Substitutions in a minibinder against 8-oxo-dGTP diphosphatase

The target is 8-oxo-dGTP diphosphatase from Roseburia sp. 1XD42-69.

Target sequence: MRMGKKREITDIFDANCKRTGKTLVRGEKPKEGEYLMAAAAIVRVKESYLVTKRSPRKSMAGKWEFPGGGSRTGEEPIETLRRELEEETGIVVCSHQATFLRQVYYDKFHLLMQVFLVESNAKREDLKLQEEEVCDAMFVNHRELAQLYSHMTDIDKQIYTEAVSPMLLDGLQ

Starting binder sequence: SEEEEEELKEKLYKALKKVFDMQRKGGIKDAEQKSLIKEFVKLLEELIEYMSNPERAKEKLEKAKKEDDAGAYIVLALELLM

All structures and effects described here are predictions from a structural model, plausible but not verified by experiment.

The first mutant carries F20Y, in the binder's first helix. Set against the starting design, our initial reference, its predicted affinity comes out even. F20 lies against the target's S165, P166 and L169. Tyrosine keeps these contacts and adds a hydrogen bond to S165, while the binder's E79 leaves the target's A146. The new bond may only repay the cost of taking a hydroxyl out of water. The reference is unchanged.

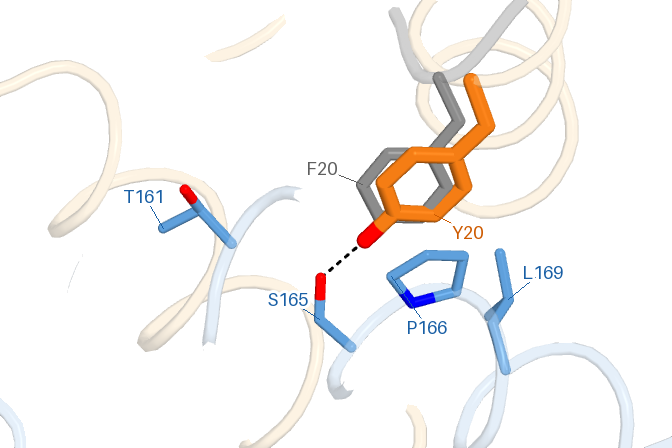
F20Y beside the target's S165, P166 and L169, with the old side chain gray, the new one orange and target residues blue. These views use one predicted model apiece and draw its polar contacts as dashes; the discussion ignores those that don't recur across predictions.

With L16R in place, also in the first helix, the target is predicted to be engaged far worse than by the reference. L16 rests on the target's L169. Arginine still touches it, reaches P166, and hydrogen bonds to S165 and the backbone of T161, but the binder's F20 loses S165 and L169. The likely lesson is that new hydrogen bonds cannot make up for putting a charge into a hydrophobic cluster and disturbing its packing.

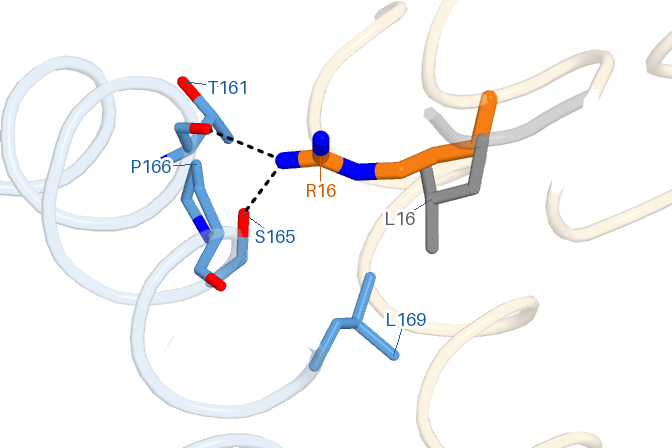
L16R with the target's T161, S165, P166 and L169.

The next mutant combines Y13W and F20Y in the first helix. I'd call the pair a predicted loser for binding the target. W13 touches the target's L169 as Y13 does, and Y20 repeats its earlier contacts. Since F20Y alone is neutral on this reference, suspicion falls on tryptophan or on the combination, though the contacts reveal no cause.

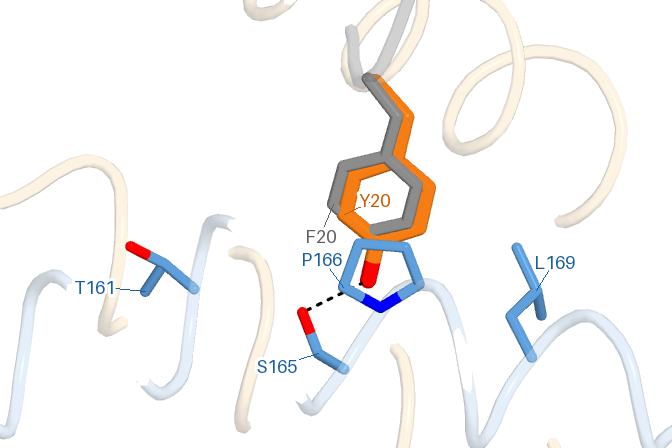
F20Y, made together with Y13W, near the target's S165, P166 and L169.

With Y13L and V75Y in place, modelled binding is far weaker than for the reference. L13 still meets the target's L169. Position 75, in the binder's fourth helix, faces the target's A146, Y149 and Y160 with either side chain. Tyrosine may be too bulky there, but the two substitutions are not tested apart, so neither can be singled out.

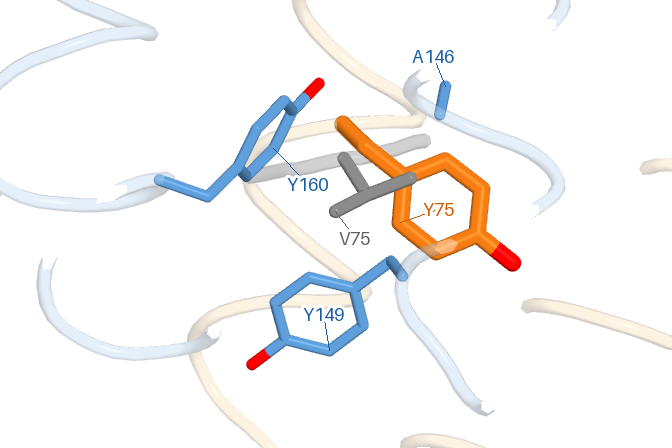
V75Y with the target's A146, Y149 and Y160.

M82E, at the binder's C-terminus, appears inconsequential for predicted binding. Methionine lies against the target's H142, L168 and L172, and its backbone hydrogen bonds to R143. Glutamate gives up the leucines for a hydrogen bond to H142 and a salt bridge with R143. Hydrophobic packing seems to be traded for polar contacts of similar worth, and the starting design remains the reference.

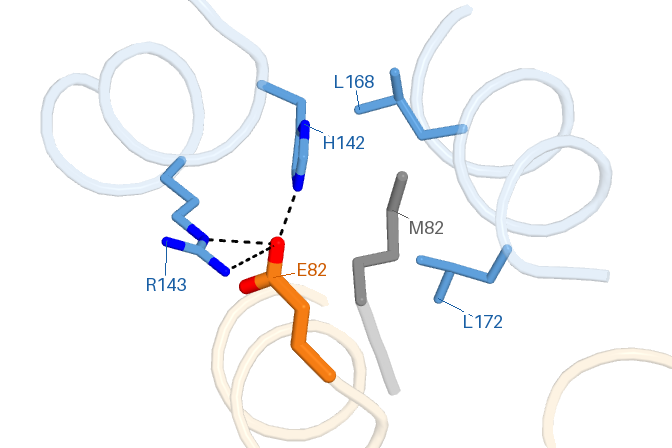
M82E with the target's H142, R143, L168 and L172.

The computed affinity of the I74F mutant, altered in the fourth helix, comes out ahead of the reference. Isoleucine touches the target's T161, whereas phenylalanine has no lasting contact with the target. The gains lie elsewhere: the binder's R24 forms a salt bridge with the target's D170, its R56 hydrogen bonds to Q147, and its L78 reaches L168. The ring may act indirectly, by adjusting how the binder's helices sit. This mutant becomes the reference.

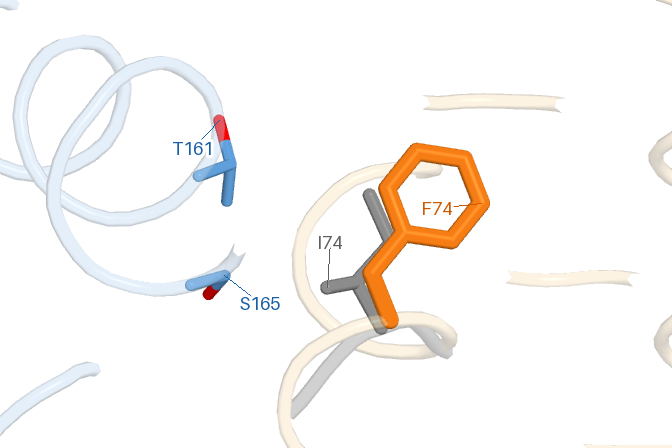
I74F near the target's T161 and S165.

With L78M in place, one helical turn further along, the model has the target engaged far worse than by the new reference. Leucine contacts the target's S165, L168 and L169, and methionine keeps only the two leucines. The binder's R56 also loses its bond to Q147, although its K17 gains a salt bridge with D170. In this setting, branched leucine may fit better than the more flexible methionine.

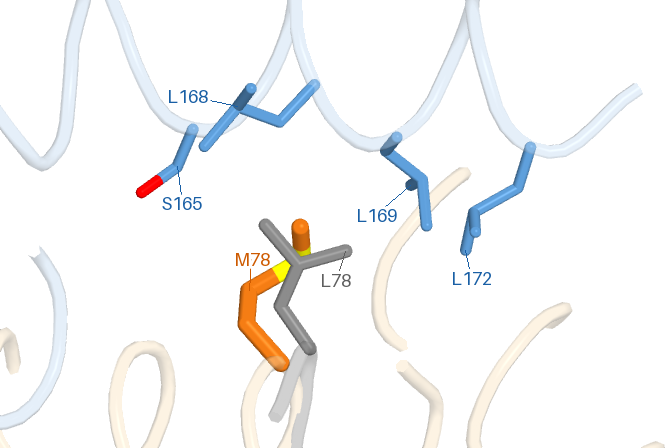
L78M with the target's S165, L168, L169 and L172.

The next mutant pairs V75A with M82A, and I'd call it a predicted winner for binding the target. A75 keeps valine's partners on the target, A146, Y149 and Y160. A82 gives up H142, L168 and L172 and settles against R143. The binder's R56 loses its bond to Q147, but its F74 now touches T161, its L78 reaches H142 and its E79 meets Q147. Smaller side chains may let the fourth helix sit closer, though neither substitution can be credited alone. Both are carried forward with I74F as the reference.

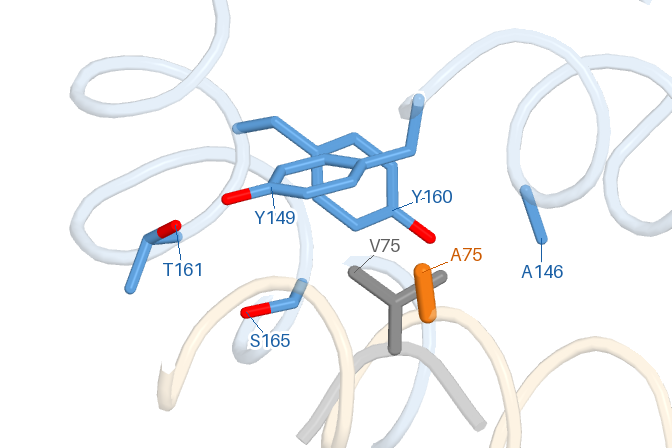
V75A, made together with M82A, near the target's A146, Y149 and Y160.

With F20Y placed in this reference, binding is predicted to be weaker. Tyrosine again keeps phenylalanine's contacts and hydrogen bonds to the target's S165. However, the binder's L78 loses the target's H142 and L168, and its L81 loses L172. A hydroxyl tolerated in the starting design may be harder to accommodate with the fourth helix seated as it now is.

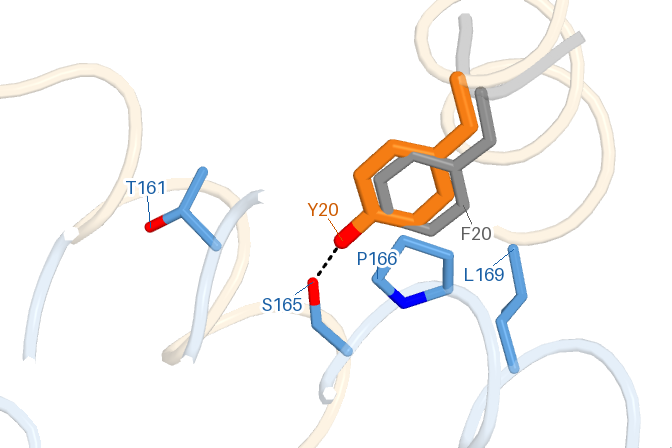
F20Y with the target's T161, S165, P166 and L169.

L78M, tried on the same reference, appears to make little difference to computed binding. This time methionine keeps all of leucine's partners on the target: H142, S165, L168 and L169. The binder's A82 gains H142, while its A75 loses A146 and Y160 and its L81 loses L172. The alanines at 75 and 82 may give methionine room that it lacked before. With no gain, leucine stays.

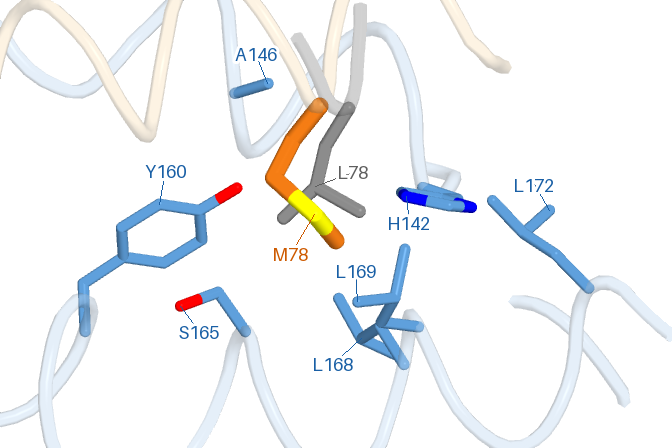
L78M among the target's H142, S165, L168 and L169.

The predicted affinity of the L78Q mutant comes out level with the reference. Glutamine loses the target's L168, keeps L169, touches A146, and hydrogen bonds to H142 and to both the side chain and backbone of S165. Its neighbors in the binder shift much as they do with methionine. A neutral polar group seems acceptable here because it finds partners to replace water. The reference stands.

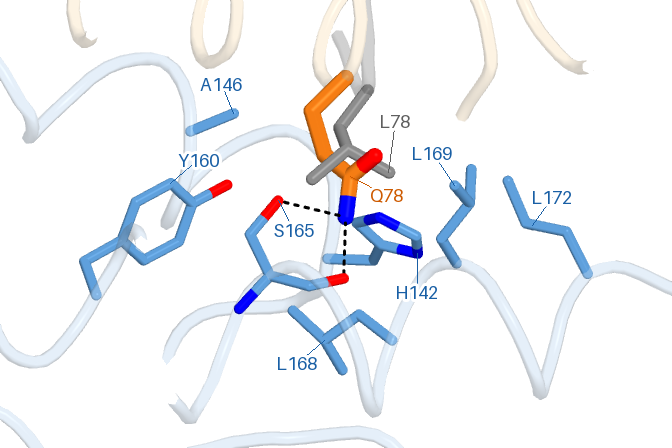
L78Q with the target's H142, A146, S165, L168 and L169.

With A75Q in place, the target is expected to be engaged far worse than by the reference. Glutamine meets the same target residues as alanine, A146, Y149 and Y160, without forming a hydrogen bond. The binder's A72 loses Y149, its L78 loses H142, and its E79 loses a hydrogen bond to Q147. The longer side chain probably props the helix away from the target, which would also fit the result for the mutant containing V75Y.

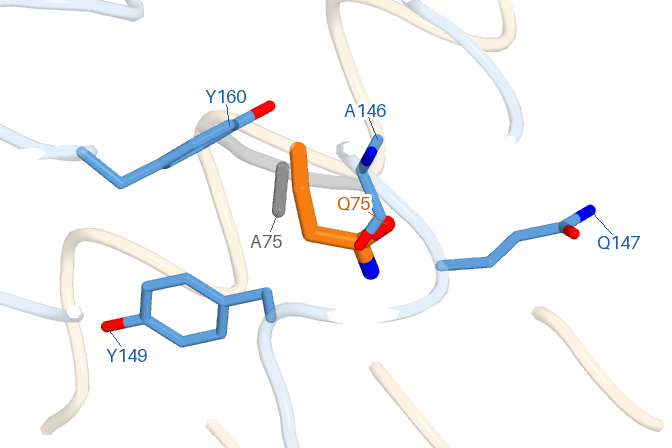
A75Q with the target's A146, Q147, Y149 and Y160.

Next come A75G and L78E together. I'd call them a heavy loser for predicted binding. The model cannot place this mutant on the target with confidence, so its contacts are unknown. Glycine removes the methyl group facing the target's tyrosines and can loosen a helix, while glutamate brings a charge to a site lined partly by leucines. Either or both could be responsible.

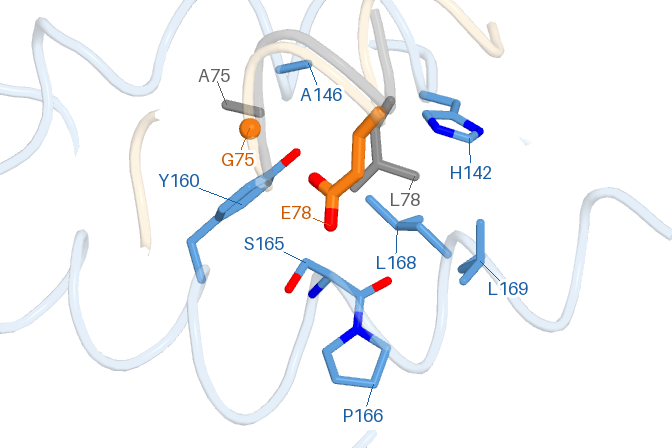
L78E and A75G laid onto the reference's pose, near the target's H142, A146, Y160, S165, L168 and L169.

With I28K in place, in a binder loop, modelled binding is stronger than for the reference. Neither isoleucine nor lysine makes a stable contact with the target, so the contacts do not explain the gain. Lysine may simply suit this loop better than a hydrophobic residue does. I28K joins I74F, V75A and M82A in the reference.

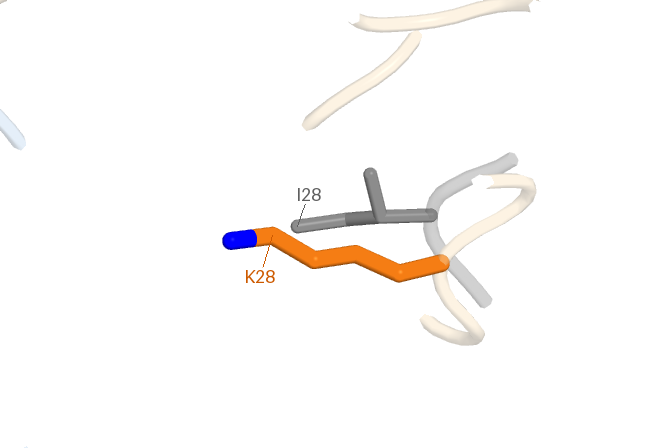
I28K, with no target residue close enough to be drawn.

F20Y, added to this reference, appears detrimental to predicted binding. Tyrosine once more lies against the target's S165, P166 and L169 and hydrogen bonds to S165, and the binder's K17 gains a salt bridge with D170. These contacts do not account for the decline, but the hydroxyl has brought no benefit in any background tried. Phenylalanine stays.

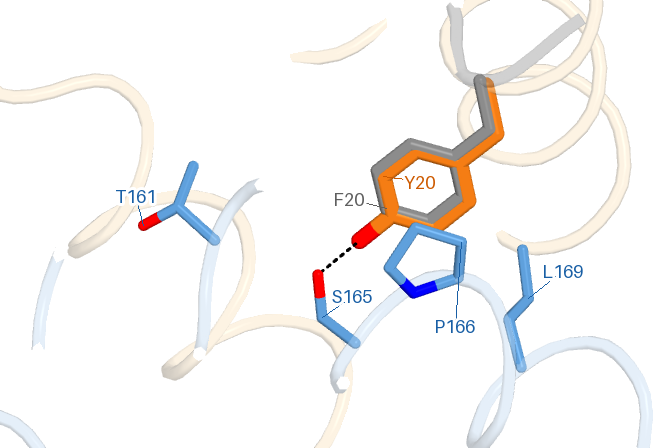
F20Y near the target's T161, S165, P166 and L169.

The computed affinity of the A72K mutant, altered early in the fourth helix, comes out behind the reference. Lysine touches the target's Y149 as alanine does, but further along the binder L78 loses the target's H142 and A82 loses its packing against R143. The long side chain may tilt the helix enough to loosen its far end.

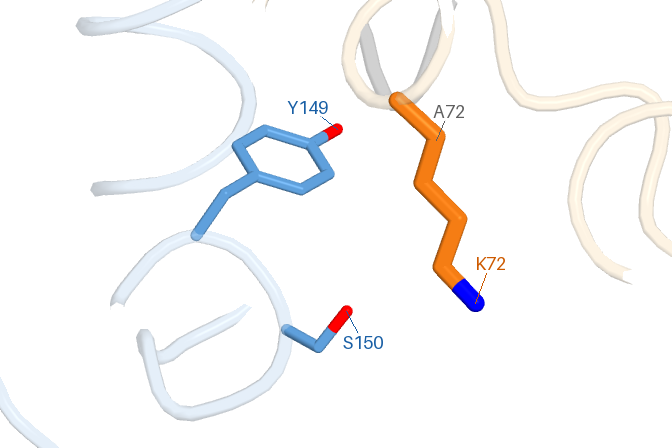
A72K beside the target's Y149 and S150.

The best design therefore carries I28K, I74F, V75A and M82A. It is predicted to bind far better than the starting design, and its interface is modelled with confidence.

Final binder sequence: SEEEEEELKEKLYKALKKVFDMQRKGGKKDAEQKSLIKEFVKLLEELIEYMSNPERAKEKLEKAKKEDDAGAYFALALELLA

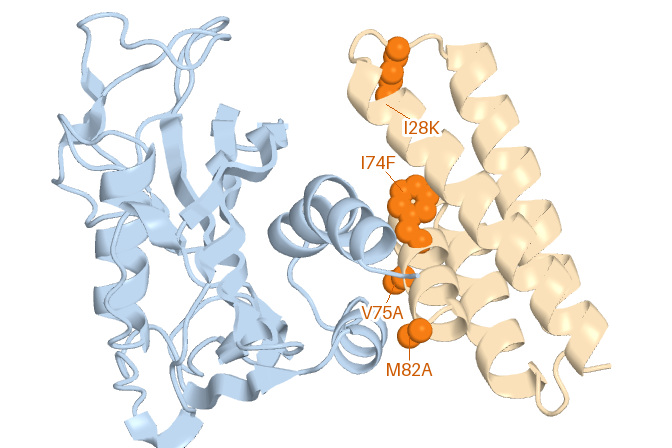
The whole final complex, with the target pale blue, the binder pale orange and the side chains that differ from the start as orange spheres.

The predictions favor a binder that covers the target's L169 with hydrophobic side chains from two helices. Y13, L16 and F20 do this from the first helix, with R24 nearby pairing with the target's D170. From the fourth helix, L78 spans the target's H142, S165, L168 and L169, and L81 covers L172. Methionine or glutamine can stand in at 78 once positions 75 and 82 are alanine, but neither improves on leucine.

Facing the target's A146, Y149 and Y160, the predictions favor small side chains, with alanine at binder positions 72 and 75. Around them, the binder's D69 and E79 hydrogen bond to the target's Y149 and Q147, and its A82 sits against H142 and R143. Phenylalanine at 74 and lysine at 28 are also favored, apparently for indirect reasons. The predictions argue against arginine at 16, tyrosine at 20, long side chains at 72 or 75, and glycine at 75 combined with glutamate at 78. On this surface, close packing seems to count for more than added hydrogen bonds.